The target was a segment of microtubule-actin cross-linking factor 1, a protein that links actin filaments to microtubules.

Target sequence: GPGGHMANFDFDVWRKKYMRWMNHKKSRVMDFFRRIDKDQDGKITRQEFIDGILASKFPTTKLEMTAVADIFDRDGDGYIDYYEFVAALHP

Starting binder, an 84-residue miniprotein: NRRQRRLKARIARTMERIHNAYEQIAEVRRRMGSSRRGRRIIRRLEARLAGLFAELASAQAQLAVVNALIRRLRAAGLNPDDYD

The predicted pose of the binder on its target:
Amino acid sequence: GPGGHMANFDFDVWRKKYMRWMNHKKSRVMDFFRRIDKDQDGKITRQEFIDGILASKFPTTKLEMTAVADIFDRDGDGYIDYYEFVAALHP
Amino acid sequence: NRRQRRLKARIARTMERIHNAYEQIAEVRRRMGSSRRGRRIIRRLEARLAGLFAELASAQAQLAVVNALIRRLRAAGLNPDDYD
Repeated sequence: GPGGHMANFDFDVWRKKYMRWMNHKKSRVMDFFRRIDKDQDGKITRQEFIDGILASKFPTTKLEMTAVADIFDRDGDGYIDYYEFVAALHP
Repeated sequence: NRRQRRLKARIARTMERIHNAYEQIAEVRRRMGSSRRGRRIIRRLEARLAGLFAELASAQAQLAVVNALIRRLRAAGLNPDDYD
């Protein structure tokens, strides 16, 4: 959104923290989002994506999550293809 | 609905194969760095990924059509399983 942009967001730094967190929990990111994906189509809403990670207690902020969601909501339709997010965690 | 279930299973399998391909790329990078052989293996894996993404997009498109039909049948008061 117009008022929520993070000018200095570094996704590479964020993803390394997130992968370290998930590895410590012994949780696969794909499995986490598959549980949220009620339609089992590989897609979740932008809100489900943000709320899911915030609810997992990974130390991040809503502003950071908005920045991450902006990266992966490629066409701005309010949906995240979470397999693309998972792929980006492993450059 | 049998077609819906088959498409969901295909999507799940395809996503797992995509995940595994990225893990393989990461392993090659750890073992071989930027060597010529390592780059060659990664190019092959990236070609495989392109095919997997195309397969995923196709299955997702087909599932969207099936889901739209199911929604239309339910709105008309019909049981989607009768049209499977």

The target's site comprised helical residues, including Met30, Arg34, Tyr82, Tyr83, Val86 and Ala87, and loop residues at Arg28, Asp39 to Gly42, His90 and Pro91. Two binder helices lay against it. All structures and binding outcomes described here were computed, and none was measured in an assay.

## Step 1: Positions 29, 56 and 60

Binder Arg29 was mutated to Leu, Leu56 to Glu and Gln60 to Arg. Arg29 and Gln60 had hydrogen-bonded to the target backbone at Pro91 and Asp41, respectively, while Leu56 lay against target Tyr83. The combination was judged a loss for predicted binding. No reliable pose emerged, and the cost could not be assigned to one mutation.

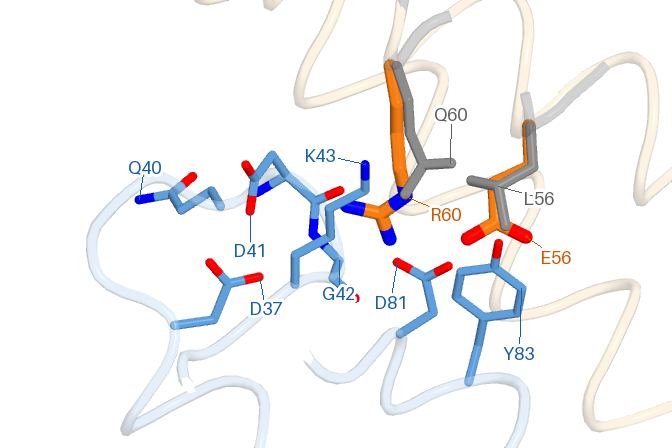
Gln60 to Arg and Leu56 to Glu, superposed on the earlier pose near target Asp41 and Tyr83, with old side chains gray, new ones orange and target residues blue. Here and below, any dashes link polar atoms that lie close in one sampled model; the text goes by what most predictions agree on, which may be fewer bonds.

## Step 2: Positions 8, 16 and 63

Binder Lys8 was changed to Glu, Glu16 to Asn and Leu63 to Phe. Lys8 had touched target Gln40, Glu16 had formed salt bridges with Arg28 and Arg34, and Leu63 had rested on Asp41. Carrying these mutations, the binder was predicted to be impaired relative to the running best. Its placement was uncertain, but lost salt bridges and a new negative charge near the acidic loop were plausible causes.

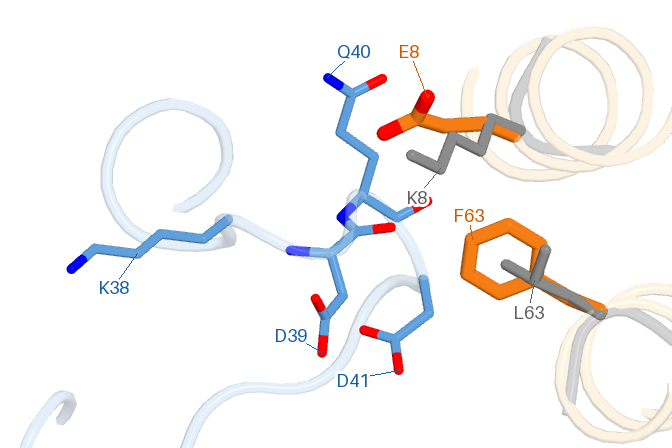
Leu63 to Phe and Lys8 to Glu, superposed on the earlier pose beside target Asp39, Gln40 and Asp41.

## Step 3: Position 19

Binder His19, which lay against target Arg28, was mutated to Ser. The mutation appeared beneficial to predicted binding, and the variant became the running best. Ser19 and binder Asn20 both hydrogen-bonded to Arg28, while binder Ile18 reached target Met30 and Tyr22 reached Val86, although Arg29 lost its bond to Pro91. Exchanging a rigid ring for a hydroxyl may have let the first helix settle more favorably.

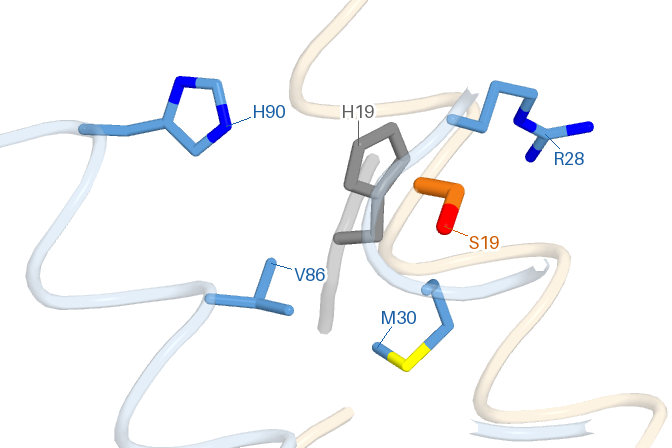
His19 to Ser, with target Arg28, Met30, Val86 and His90.

## Step 4: Position 60

Binder Gln60, which bonded to the backbone of target Asp41 and touched Tyr83, was changed to Leu. The prediction was a large reduction in binding. No dependable pose was found. Leucine cannot hydrogen-bond through its side chain, so this design may have relied on the glutamine as an anchor.

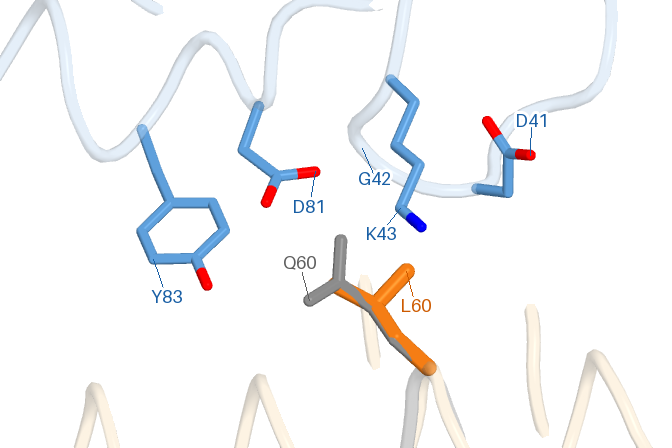
Gln60 to Leu, superposed on the earlier pose near target Asp41 and Tyr83.

## Step 5: Positions 11, 19 and 53

Binder Ile11 was mutated to His, Ser19 to Ile and Phe53 to Leu. Ile11 had contacted target Asp41, Ser19 had bonded to Arg28, and Phe53 had covered Tyr83 and Ala87. Predicted binding worsened sharply. The variant could not be placed reliably; losing the hydroxyl or the aromatic ring could each have contributed.

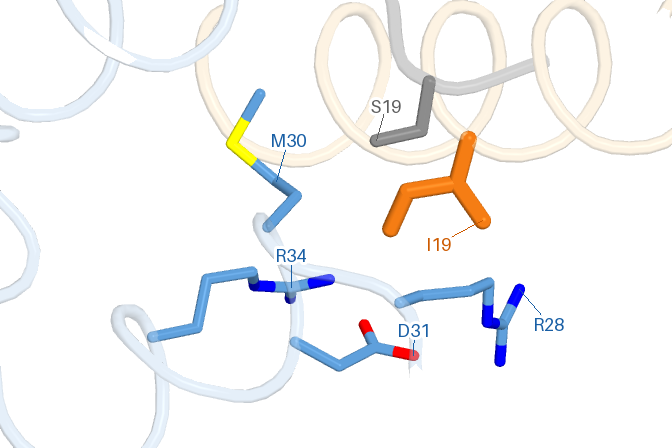
Ser19 to Ile, with target Arg28, Met30, Asp31 and Arg34.

## Step 6: Positions 8, 22 and 63

Binder Lys8 was changed to Met, Tyr22 to Asp and Leu63 to Val. Lys8 and Leu63 had touched target Gln40 and Asp41, respectively, and Tyr22 had spanned Val86, Ala87 and His90. This set was judged a heavy loss for predicted binding. No convincing pose remained. A short carboxylate would poorly replace a ring on that largely nonpolar patch, though this mutation was not isolated.

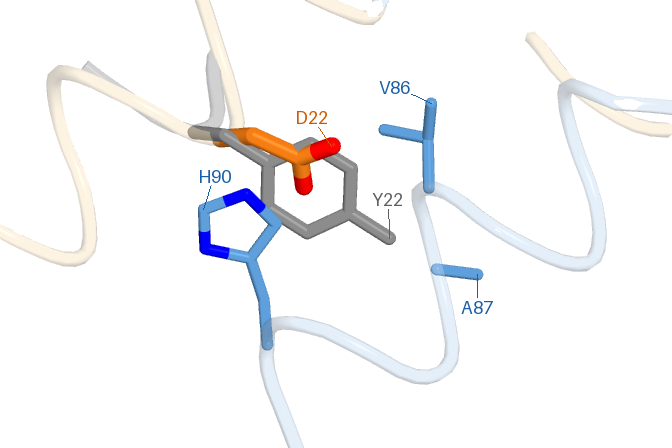
Tyr22 to Asp, superposed on the earlier pose near target Val86, Ala87 and His90.

## Step 7: Position 42

Binder Ile42, in the second helix and without stable target contact, was mutated to Val. With this mutation, the binder was essentially unchanged in predicted binding, and the running best was retained. Val42 also stayed clear of the target, which probably explained the tolerance. Elsewhere, binder Lys8 gained a bond to the backbone of target Asp39.

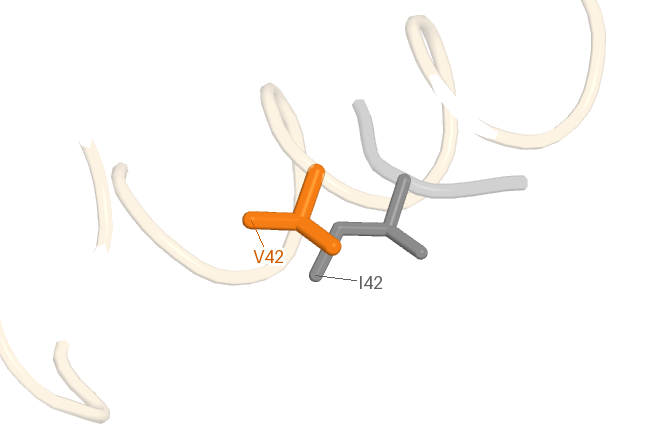
Ile42 to Val, with no target residue near enough to be drawn.

## Step 8: Position 46

Binder Glu46, which had no lasting target contact, was changed to Arg. The mutation appeared detrimental to predicted binding and was not retained. Arg46 nevertheless hydrogen-bonded to the backbone of target His90 and Pro91, so the contacts did not explain the decline.

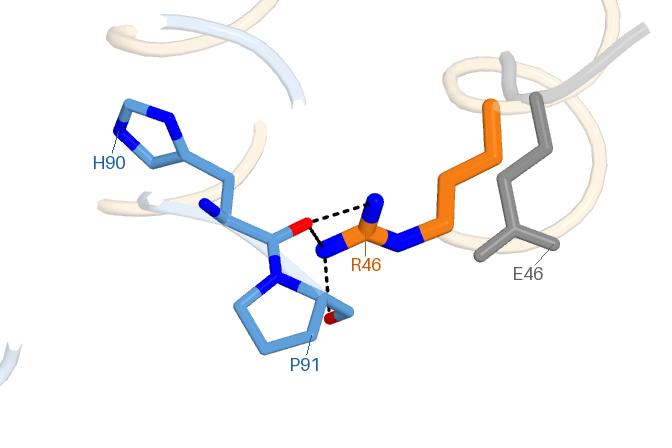
Glu46 to Arg, with target His90 and Pro91.

## Step 9: Position 11

Binder Ile11, resting on target Asp41, was mutated to Arg. The computed verdict was much weaker binding. No reliable pose was obtained, despite the apparent charge match with the acidic loop. A long, charged side chain may have fitted poorly where a compact hydrophobic one had sat.

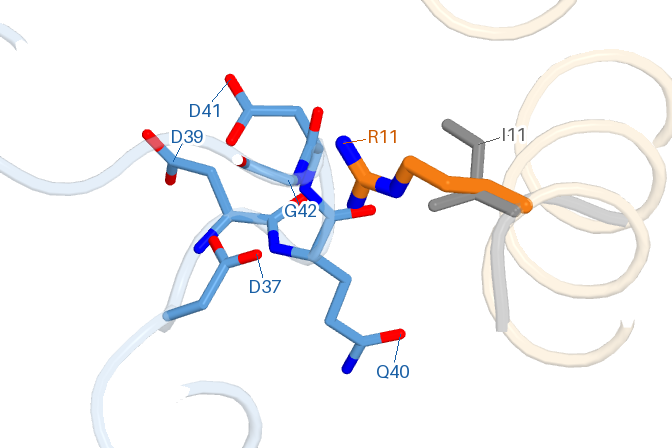
Ile11 to Arg, superposed on the earlier pose beside target Asp39, Gln40 and Asp41.

## Step 10: Positions 29, 46 and 60

Binder Arg29 was changed to Lys, Glu46 to Arg and Gln60 to Leu. Arg29 had only grazed target Pro91, Glu46 had lacked a stable partner, and Gln60 had bonded to the Asp41 backbone and touched Tyr83. Predicted binding improved greatly, and this variant became the running best.

Lys29 made no persistent contact, Arg46 bonded to the backbone of target His90, and Leu60 lay against Asp41 and Tyr83. Binder Lys8 gained a bond to the Asp39 backbone, while the contacts of Ile11 with Asp41, Met15 with Gly42 and Asn20 with Arg28 were lost. Because Arg46 and Leu60 had each been unfavorable alone, the benefit apparently depended on the combination. Arg46 may have supplied an anchor that freed position 60 for nonpolar packing, but the contribution of Lys29 remained unknown.

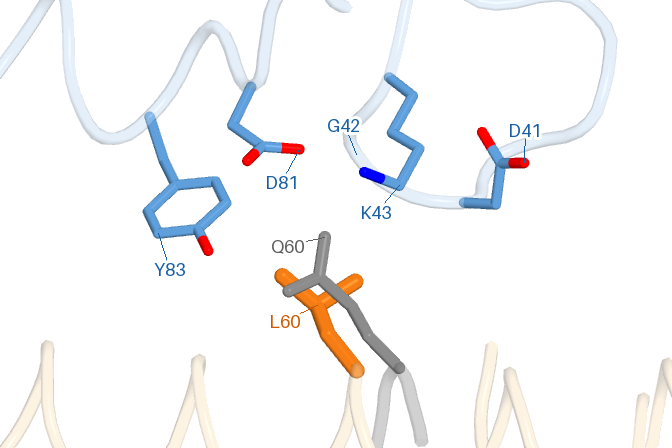
Gln60 to Leu, with target Asp41, Gly42 and Tyr83.

## Step 11: Position 23

Binder Glu23, which lay against target Arg28 and formed a salt bridge with it, was mutated to Pro. This was judged a major loss for predicted binding. Pro23 made no stable contact and the pose shifted, separating binder Ser19 from Arg28, Tyr22 from Val86 and Arg46 from His90. Proline removed the charge and, lacking a backbone amide hydrogen, probably disturbed the first helix.

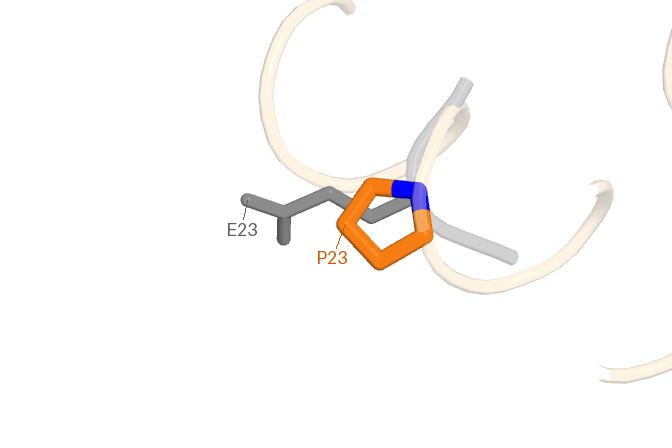
Glu23 to Pro, with the earlier binder superposed on the variant's pose and no target residue near enough to be drawn.

## Step 12: Positions 19, 36 and 37

Binder Ser19 was changed to Gln, Arg36 to Pro and Arg37 to Leu. Ser19 had bonded to target Arg28, whereas neither arginine had held a target contact. Carrying these mutations, the binder was predicted to match the running best approximately, and did not replace it. Gln19 lay against target Arg28 and Met30 and bonded to Asp31, binder Asn20 regained its bond to Arg28, and Pro36 and Leu37 remained unengaged. Position 19 thus seemed to accommodate a longer polar side chain if it was flexible.

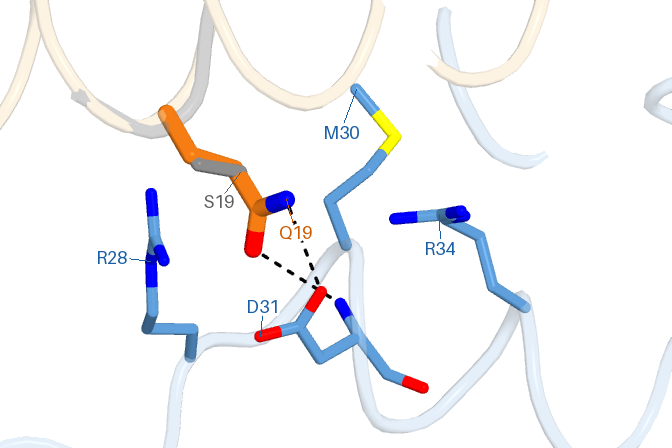
Ser19 to Gln, with target Arg28, Met30, Asp31 and Arg34.

## Step 13: Positions 19, 46 and 60

Binder Ser19 was mutated to Gln, Arg46 to Glu and Leu60 to Gln. The outgoing residues had contacted target Arg28, the His90 backbone, and Asp41 and Tyr83, respectively. The set appeared strongly detrimental to predicted binding. Gln19 touched Arg28 and Met30, and Gln60 bonded to Tyr83 and the Asp41 backbone, but Glu46 found no partner and binder Lys8 released Asp39. Since Gln19 had been tolerated in step 12, the reversions at 46 and 60 were the likelier cause.

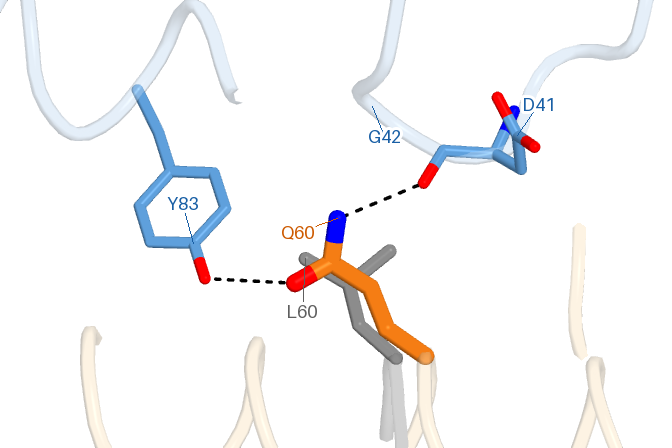
Leu60 to Gln, with target Asp41, Gly42 and Tyr83.

## Step 14: Positions 15, 19 and 22

Binder Met15 was changed to Phe, Ser19 to Asp and Tyr22 to Thr. Met15 had nestled among target Met30, Arg34 and Tyr82, Ser19 had bonded to Arg28, and Tyr22 had covered Val86 and His90. The prediction was a steep fall in binding. No trustworthy pose emerged. Crowding at 15, charge near target Asp31 and loss of the ring at 22 were all possible causes.

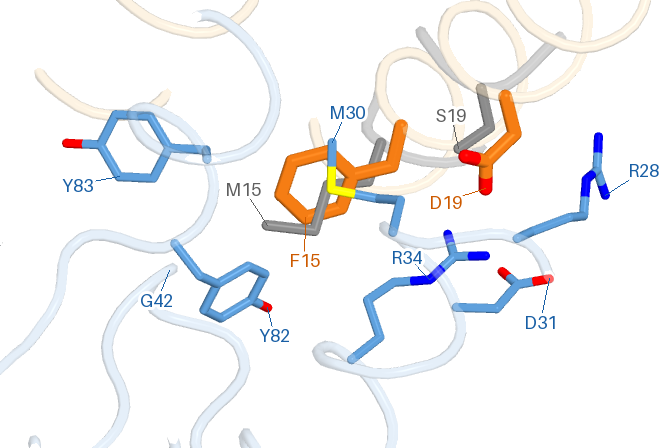
Met15 to Phe and Ser19 to Asp, with target Arg28, Met30, Asp31, Arg34 and Tyr82.

## Step 15: Position 22

Binder Tyr22, lying on target Val86 and His90, was mutated to Gln. Predicted binding worsened greatly. The binder adopted a different pose, in which Gln22 bonded to target Tyr83 and the Asp41 backbone. This single mutation suggested that the ring helped hold the original arrangement, consistent with the variants carrying Asp or Thr here.

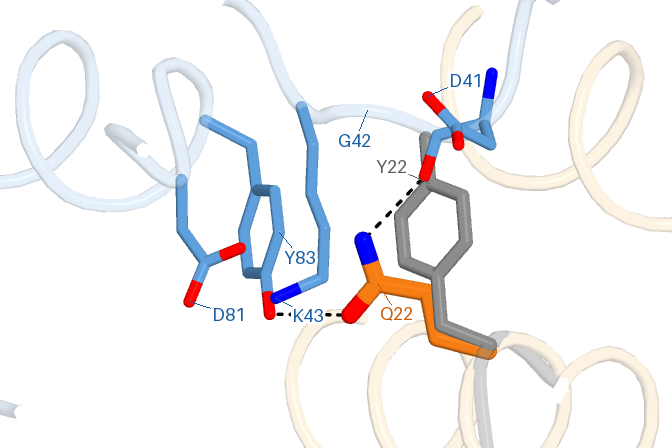
Tyr22 to Gln near target Asp41 and Tyr83, with the earlier binder superposed on the variant's pose.

## Step 16: Positions 20, 46 and 56

Binder Asn20 was changed to Asp, Arg46 to Leu and Leu56 to Glu. Asn20 had brushed target Arg28, Arg46 had bonded to the His90 backbone, and Leu56 had rested on Tyr83. The combination was judged a loss for predicted binding and was set aside. In a different pose, Glu56 formed a salt bridge with target Arg28 and touched Met30, while Asp20 and Leu46 had no stable partners. Losing both a backbone bond and nonpolar packing may have undermined the original arrangement.

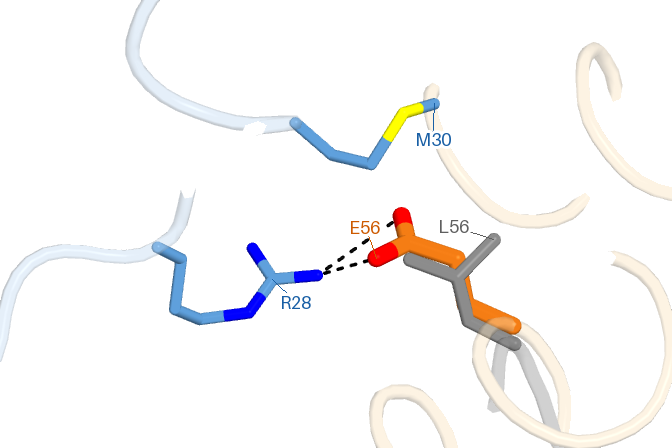
Leu56 to Glu near target Arg28 and Met30, with the earlier binder superposed on the variant's pose.

## The final design and the target's preferences

The best design was that of step 10, carrying His19 to Ser, Arg29 to Lys, Glu46 to Arg and Gln60 to Leu. It was predicted to bind far better than the starting design, with a confidently modelled interface.

Final sequence: NRRQRRLKARIARTMERISNAYEQIAEVKRRMGSSRRGRRIIRRLRARLAGLFAELASALAQLAVVNALIRRLRAAGLNPDDYD

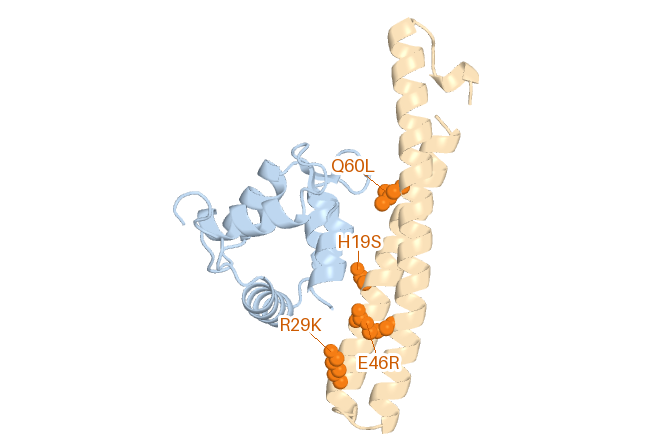
The final complex, with the target pale blue, the binder pale orange and side chains differing from the start as orange spheres.

On the binder's first helix, the predictions favored an aromatic residue at 22 against target Val86 and His90, a neutral polar residue such as Ser or Gln at 19, and acidic residues at 16 and 23 facing target Arg28. Binder Met15 and Ile18 covered target Met30, and Lys8 engaged the Asp39 backbone. On the second helix, hydrophobic Phe53, Leu56, Leu60 and Leu63 covered target Tyr83, Ala87 and Asp41, while Arg46 reached the His90 backbone. Many of these preferences rested on contacts or combined mutations rather than isolated tests.

The predictions disfavored proline at 23, arginine at 11, loss of the ring at 22 and, less certainly, an acid at 56. Arg46 and Leu60 were favored together in the presence of Lys29, but neither was favored when introduced alone.